# Mutating a minibinder against molybdopterin oxidoreductase

The starting design is an 80-residue helical minibinder that lays its first two helices across strands and loops of its target, molybdopterin oxidoreductase. All structures and binding effects here are computed predictions, not measurements.

Target: MSREYEVLCIRCPKGCRLRITVEGNEVHVSGFACLEGKRFGEEEVRNPRRIVTTTVRILNARYPRLPVRTAEPVPKDKIRDVIEALKGVVVKAPVRRGQVIVKDVAGTGVDVIAERDMEAVG

Starting design: MSEEVFEKIMRRADAIQESEEYGGDNEEAIDVLWNALFEAEEEGLSPEEVIEKIKNASDYLDEEEIEFVIKLFKKLVEEA

Folding the sequences together gives this model.
């Protein structure tokens, strides 16, 4: 049974849209403009990545937790490490959407950013 | 649901999470609950709509973990 994926290549400044077909152990990549794009597509199938969404504790805010996300997809096998690294994090309102909460979370090279604004309360 | 109801639900959920009865192996499941609560607050979702969001949540939760989150959400709504 074959599976098809679409992924955005980060090796090209213009971001080729790659089509990846997996048939058993065979990986077929199309839509690439260069061999670097082909290689990137093959790596994505063998090392799946995901955006991680979770919360951290926030003080002086209406709600007790702040939704956060990784700025980029992280390796799927690192998701638990990311969540563990964020477990003890506490921030203080106000916070702006996109504000960096943690840099280089769990050694992934990816920052964690606020998913929404959170105003300070009295 | 209103902002006041969400605030009560979210504060109660945080207190339960901090009580350590739901720590350890349930951390990913609790994150599913939080993501659903914030989405519901932004979109004005009904409890039934939140339950549907939880059922379709993260691909790393099994059916038992999803049931745990649904039960917890229902309890929080009932108590609010």
């Amino acid at each position: 049974m074959s599976r098809e994926y679409e992924v955005l290549c980060i090796r090209c400044p213009k971001g080729c849209r790659l089509r990846i077909t997996v048939e058993g152990n065979e990986v077929h990549v199309s839509g690439f403009a260069c061999l670097e794009g082909k290689r990137f597509g093959e790596e994505e199938v063998r090392n799946p990545r995901r955006i991680v969404t979770t919360t951290v504790r926030i003080l002086n805010a209406r709600y007790p937790r702040l939704p956060v996300r990784t700025a980029e997809p992280v390796p799927k096998d690192k998701i638990r490490d990311v969540i563990e690294a964020l477990k003890g994090v506490v921030v203080k309102a106000p916070v702006r959407r996109g504000q960096v909460i943690v840099k280089d979370v769990a050694g992934t090279g990816v920052d964690v950013i606020a998913e929404r604004d959170m105003e300070a309360v009295g | 649901m209103s902002e006041e109801v969400f605030e009560k639900i979210m504060r109660r959920a945080d207190a339960i999470q901090e009580s350590e009865e739901y720590g350890g192996d349930n951390e990913e499941a609790i994150d599913v609950l939080w993501n659903a609560l914030f989405e519901a607050e932004e979109e004005g979702l009904s409890p039934e709509e939140v339950i549907e969001k939880i059922k379709n949540a993260s691909d790393y939760l099994d059916e038992e973990e999803i049931e745990f989150v649904i039960k917890l959400f229902k309890k929080l709504v009932e108590e609010a």

On binder helix 1, E3, E7, D14 and E18 pair with target arginines. On helix 2, W34 rests against target T55 and R65, F38 against P67 and R116, and E27 and E28 reach K87 and R80 on a target helix.

Mutations are always in the binder. Each design is made from and compared with the reference, the best design so far.

## R11→M, Q17→T, E28→D, D31→N

Problem: R11 hydrogen-bonds to target R62's backbone, Q17 grazes R65, E28 pairs with R80, and D31 bonds to T54. What does changing all four do?

Solution: Predicted binding is essentially unchanged, and the reference stays. In a shifted pose, M11 disengages, while T17 meets target P64, D28 adds K87, and N31 bonds to T55 and R65. Gains may offset losses.

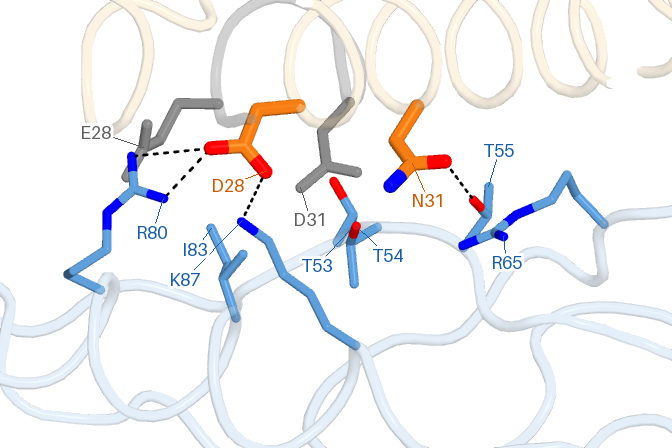
D31→N and E28→D near target T55, R65, R80 and K87, with old side chains gray, new ones orange and target residues blue. Dashes in these pictures mark polar contacts in a single prediction; a bond that most other predictions lack is treated as absent in the text.

## E3→F, E4→D, E28→W

Problem: E3 and E28 form salt bridges with target R62 and R80, and E4 brushes R62. How do two rings and a shorter acid compare?

Solution: Computed binding goes down. F3 lies against target R62, W28 against I79 and I83, and D4 has no partner. Packing apparently fails to repay the lost bridges.

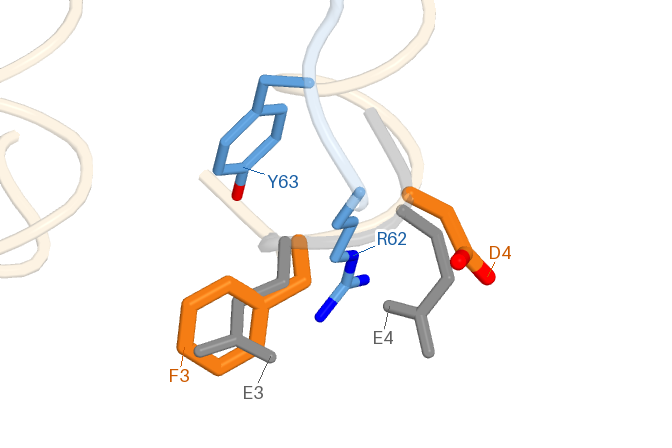
E3→F and E4→D beside target R62 and Y63.

## E7→L, Q17→Y, E27→D

Problem: E7 pairs with target R62, Q17 grazes R65, and E27 pairs with K87. What follows these mutations?

Solution: Predicted binding is greatly reduced. The binder has no reliable placement, so contacts cannot explain why.

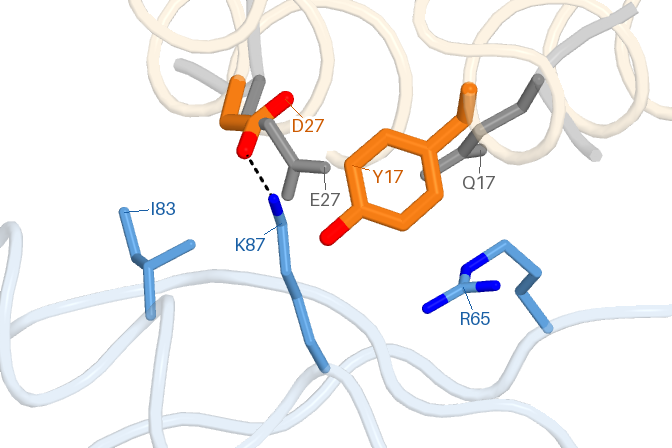
E27→D and Q17→Y near target R65, I83 and K87.

## E18→R, E27→K, N35→D, E41→K

Problem: E18 pairs with target R57 and R65, E27 with K87, and E41 with R116, while N35 bonds to T53. What if their charges change?

Solution: Computed binding goes down sharply, leaving the pose uncertain. The new positive charges plausibly repel the target's own.

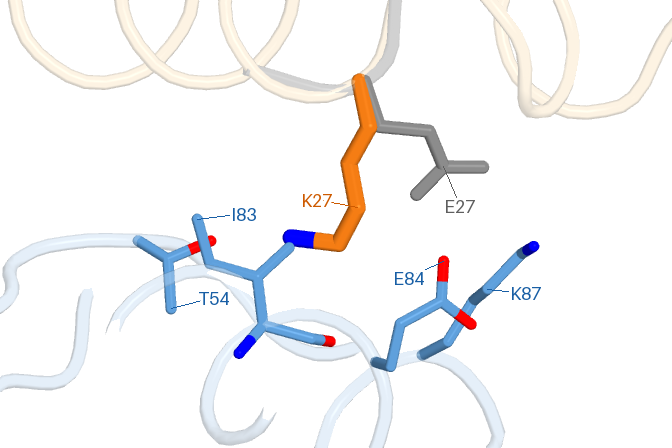
E27→K, overlaid on the reference pose, near target E84 and K87.

## E28→D, D31→E, F38→E, L45→P

Problem: E28 contacts target R80, D31 contacts T54, and F38 contacts P67 and R116; loop residue L45 has no partner. Which way does the prediction move?

Solution: Computed binding goes far down, with no dependable pose. Replacing an interface ring with an acid is one possible cause.

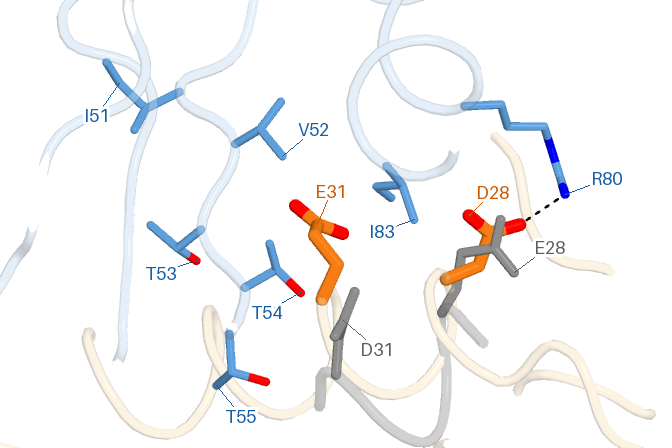
D31→E and E28→D near target T54, T55 and R80.

## D14→E, N35→F

Problem: D14 bridges to target R57 and R65, and N35 hydrogen-bonds to T53. What do a longer acid and a ring bring?

Solution: Predicted binding is improved, and this design becomes the reference. E14 loses both bridges and only touches target P64, but F35 spreads over T53, T54, P67 and E115. Covering threonine and proline surfaces likely helps, though neither mutation is tested alone.

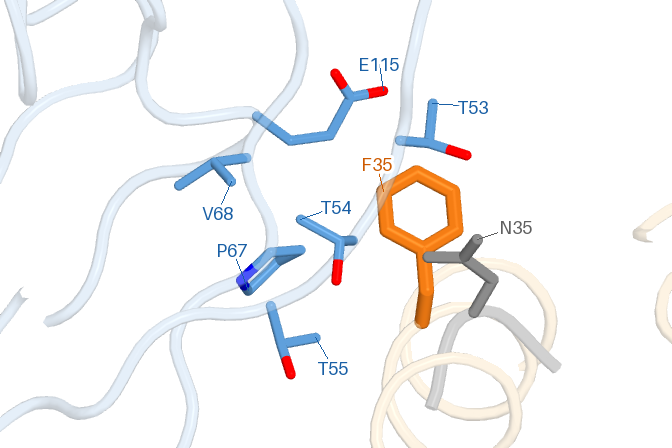
N35→F among target T53, T54, P67 and E115.

## E7→R, E28→L, F35→V, Y60→V

Problem: E7 pairs with target R62, and E28 with R80 and K87. F35 covers its strand patch, and binder Y60 lies against target I79 and I83. What happens on replacing them?

Solution: Computed binding goes down. R7 and L28 make no salt bridges, V35 reaches only target T53 and T54, and V60 keeps just a backbone bond to R80. Lost pairing and lost coverage may both matter.

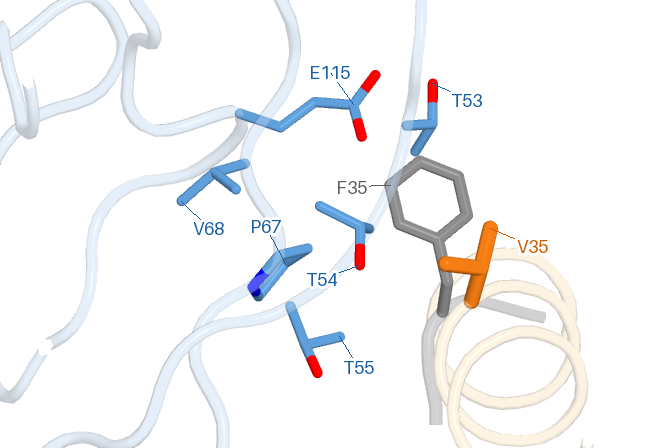
F35→V near target T53, T54 and P67.

## E14→D, E27→D, F38→W, E41→D

Problem: E14 touches target P64, E27 skims K87, and E41 pairs with R116. F38 nestles among target Y63, R65, P67, R116 and M118. How do shorter acids and a larger ring fare?

Solution: Predicted binding is much reduced, and no clear pose emerges. Tryptophan may crowd the site, or the aspartates may fall short.

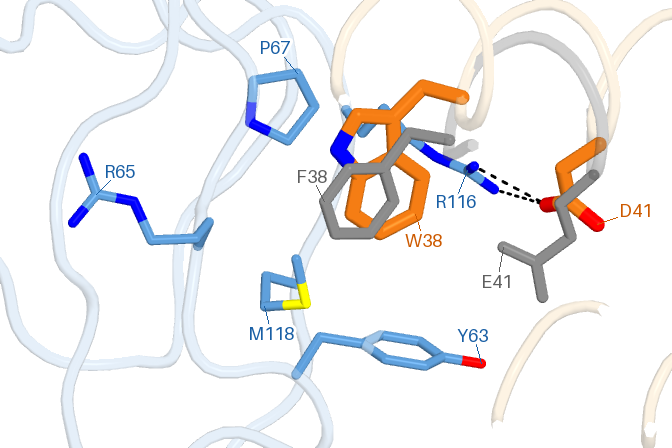
F38→W and E41→D near target Y63, P67 and R116.

## E28→D, A57→H, D59→F

Problem: E28 pairs with target R80 and K87, binder A57 on helix 3 has no partner, and loop residue D59 touches target I79. What changes?

Solution: Computed binding goes up, and all three mutations enter the reference. H57 hydrogen-bonds to target T53, F59 lies against R50 and I79, and D28 keeps the K87 bridge. The wider interface is a likely reason.

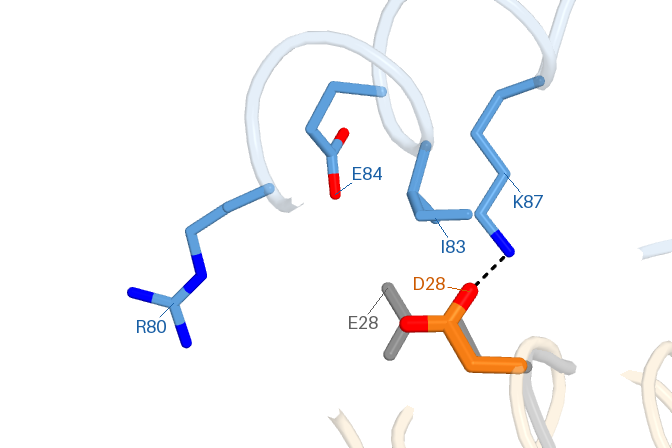
E28→D near target R80, E84 and K87.

## E14→V, Q17→E

Problem: Both residues touch target P64, and Q17 also meets R65. What if the negative charge moves one turn along helix 1?

Solution: Predicted binding is reduced. Both still touch target P64, and E17 bridges to R65, but binder Y22 loses its hydrogen bond to that arginine. The bridge may displace a more useful contact.

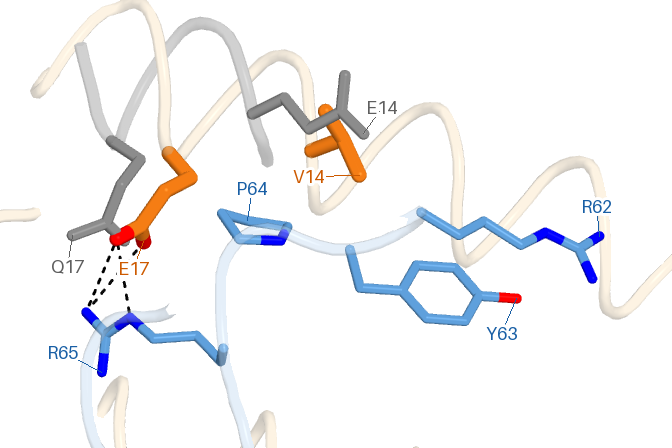
Q17→E and E14→V beside target P64 and R65.

## M10→L, W34→Q, F35→S, F59→E

Problem: M10 touches target Y63, W34 spans T55 and Y63 through R65, F35 covers T53 through T55, and F59 meets R50 and I79. What if the rings become polar side chains?

Solution: Computed binding goes down steeply. L10 keeps target Y63, S35 bonds to T53 and E59 pairs with R50, but Q34 hardly reaches the target. Polar contacts seem a poor substitute for broad packing.

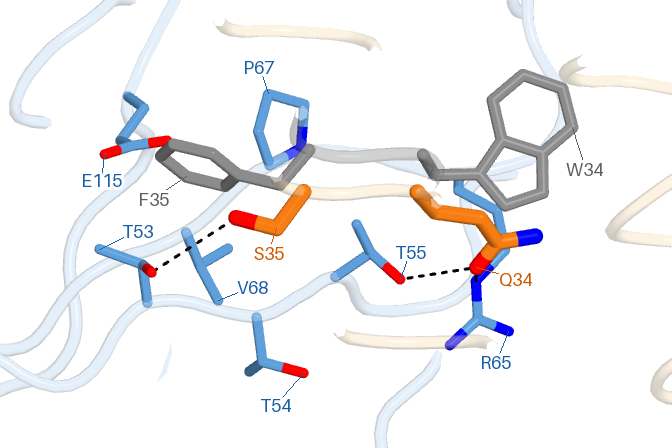
F35→S and W34→Q near target T53, T55 and R65.

## E27→L, D31→N, F59→Y, Y60→K

Problem: E27 pairs with target K87 and D31 with R65; F59 and Y60 together cover target R50, I79 and I83. How does this set fare?

Solution: Predicted binding is heavily reduced. L27 disengages, although N31, Y59 and K60 all form hydrogen bonds. Lost bridges, or lysine's charge beside target I83, could be responsible.

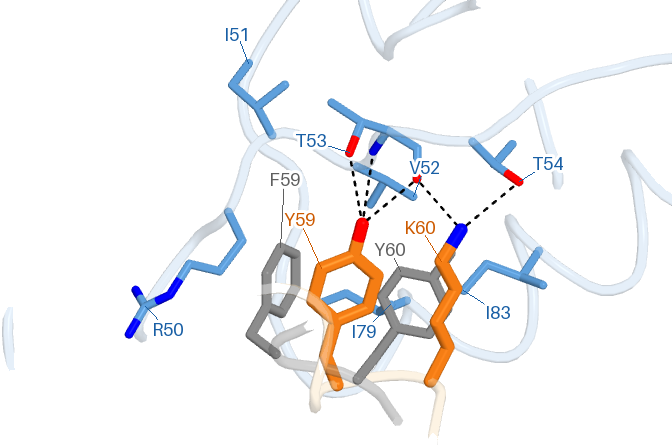
F59→Y and Y60→K near target T53, I79 and I83.

## D25→E, D31→N, F35→R, E39→K

Problem: D25 and E39 lack lasting contacts, D31 pairs with target R65, and F35's patch includes target E115. What does the prediction say?

Solution: Computed binding goes down a long way. R35 pairs with target E115 but abandons T54, T55 and P67, probably the main cost. N31 bonds to target R65, while E25 and K39 stay free.

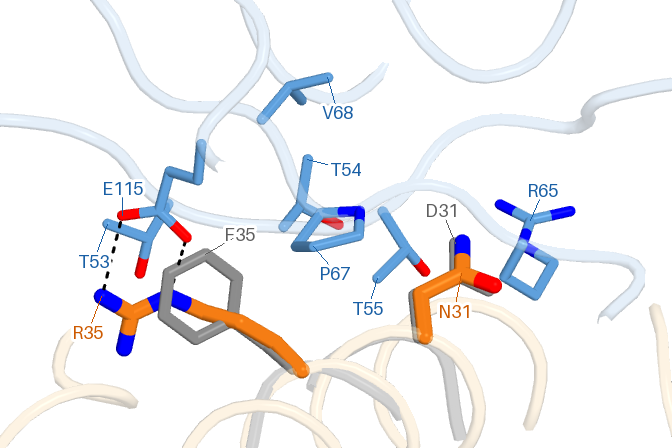
F35→R and D31→N near target T53, R65 and E115.

## M10→I, Y22→D

Problem: M10 leans on target Y63, and loop residue Y22 hydrogen-bonds to target R65. What do a branched chain and an acid do here?

Solution: Predicted binding is strongly reduced. I10 still touches target Y63, whereas D22 loses contact, suggesting that tyrosine's reach matters, although I10 may contribute.

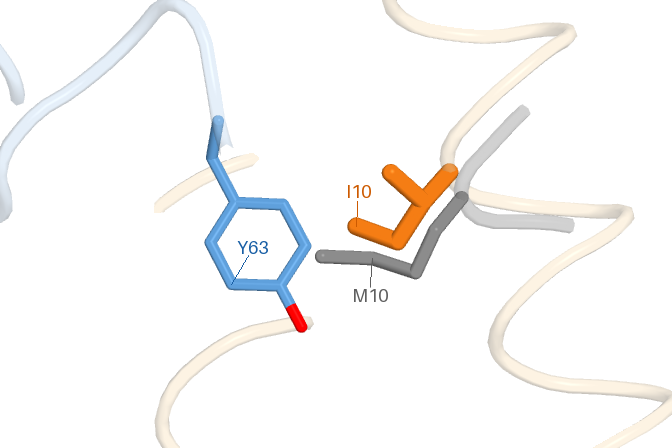
M10→I beside target Y63.

## E27→W, F38→W, E41→R, F59→Y

Problem: E27 and E41 pair with target K87 and R116, F38 sits by P67, and F59 by I79. What comes of enlarging all four?

Solution: Computed binding goes down markedly, with no trustworthy pose. Crowding by W38, or repulsion between R41 and target R116, is plausible.

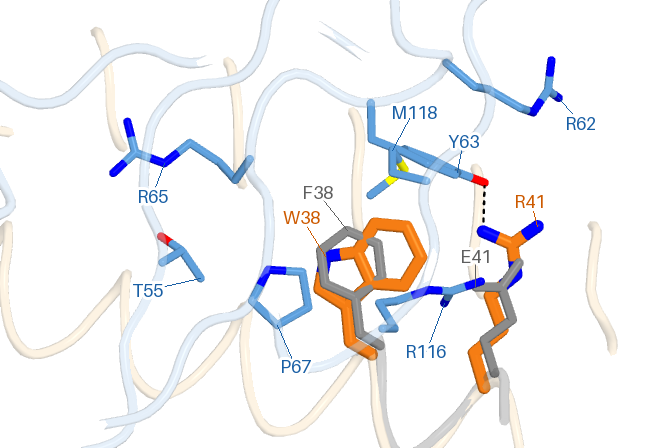
F38→W and E41→R near target Y63, P67 and R116.

## E27→H, D31→A

Problem: E27 bridges to target K87, and D31 to R65. How does the design respond without these acids?

Solution: Predicted binding is severely reduced, and the pose is unresolved. Alanine's side chain cannot hydrogen-bond to target R65, which may be part of the reason.

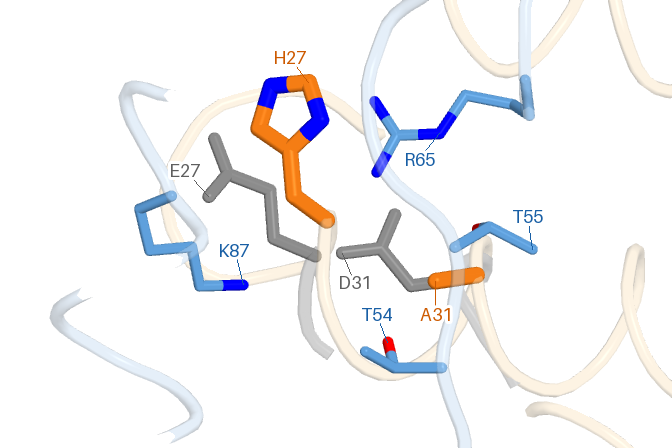
D31→A and E27→H, overlaid on the reference pose, near target R65 and K87.

## E4→R, Q17→T, D31→N, E42→D

Problem: E4 has no partner, Q17 touches target P64 and R65, D31 pairs with R65, and E42 grazes R97. What is the net effect?

Solution: Computed binding goes up, making this the reference. D42 pairs with target R116, N31 bonds to R65, T17 keeps P64, and R4 stays free. Binder F59 also gains target V52. The new bridge may help, but no mutation is isolated.

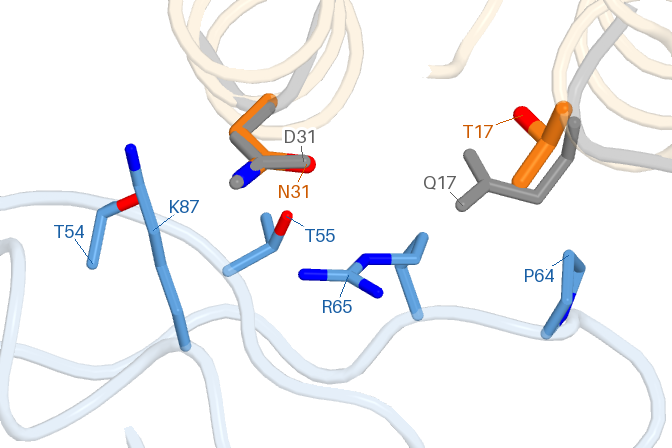
D31→N and Q17→T near target T55, P64 and R65.

## E39→K, I66→V

Problem: Neither E39 on helix 2 nor I66 on helix 4 holds a target contact. Does mutating them matter?

Solution: Predicted binding is about the same, so the reference stands. K39 pairs with target E115, but a salt bridge competing with water may add little.

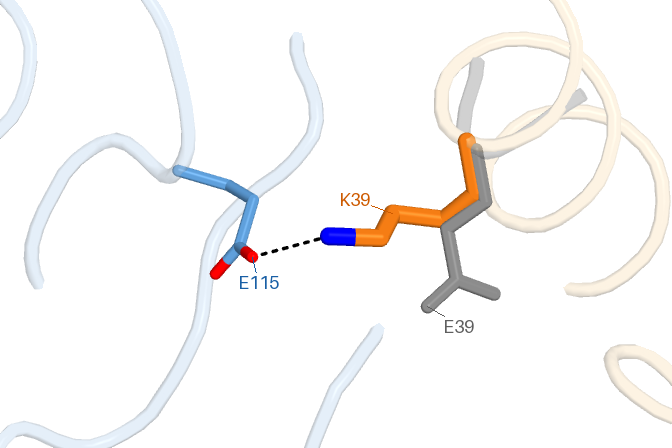
E39→K beside target E115.

## E27→P, F35→M, F38→K

Problem: E27 rests on target K87, while F35 and F38 both touch P67. How do proline and two flexible chains compare?

Solution: Computed binding goes down drastically, without a credible pose. Losing both rings likely hurts, and proline may disturb helix 2.

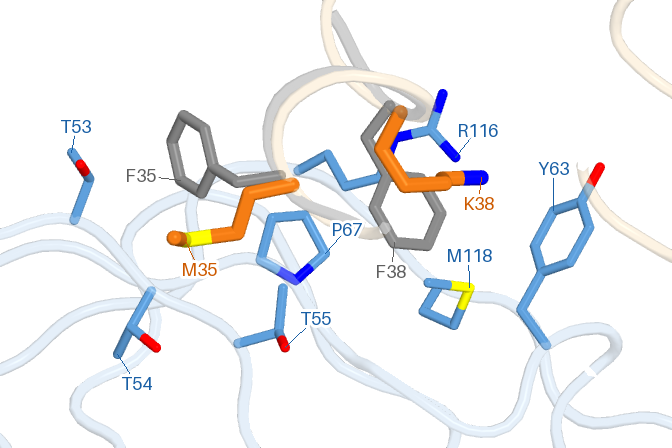
F35→M and F38→K, overlaid on the reference pose, near target T53, P67 and R116.

## The resulting design

The best design overall: MSERVFEKIMRRAEAITESEEYGGDNEDAINVLWFALFEAEDEGLSPEEVIEKIKNHSFYLDEEEIEFVIKLFKKLVEEA

It carries E4→R, D14→E, Q17→T, E28→D, D31→N, N35→F, E42→D, A57→H and D59→F. Predicted binding is greatly improved over the start, and the interface is modelled with confidence.

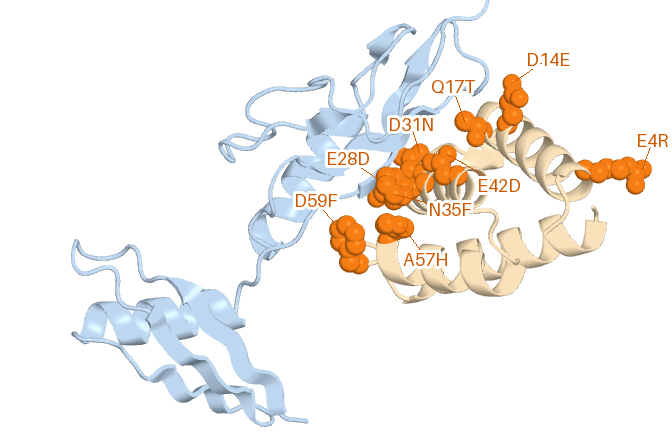
The final complex, with the target pale blue, the binder pale orange and mutated side chains as orange spheres.

## What this target wants

The predictions favor an aromatic face on binder helix 2: W34, F35 and F38 cover target T53 through T55, Y63 through R65, and P67. Binder H57, F59 and Y60 extend the interface toward target I79 and I83.

Around this core, they favor acids at binder positions 28, 41 and 42, facing target K87 and R116, and hydrogen-bonding side chains at 22 and 31 that reach target R65.

Because mutations come in groups, these preferences are inferences. The predictions argue against shrinking or charging the central rings, enlarging F38, placing positive charges at 27 or 41, and trading broad packing for a salt bridge.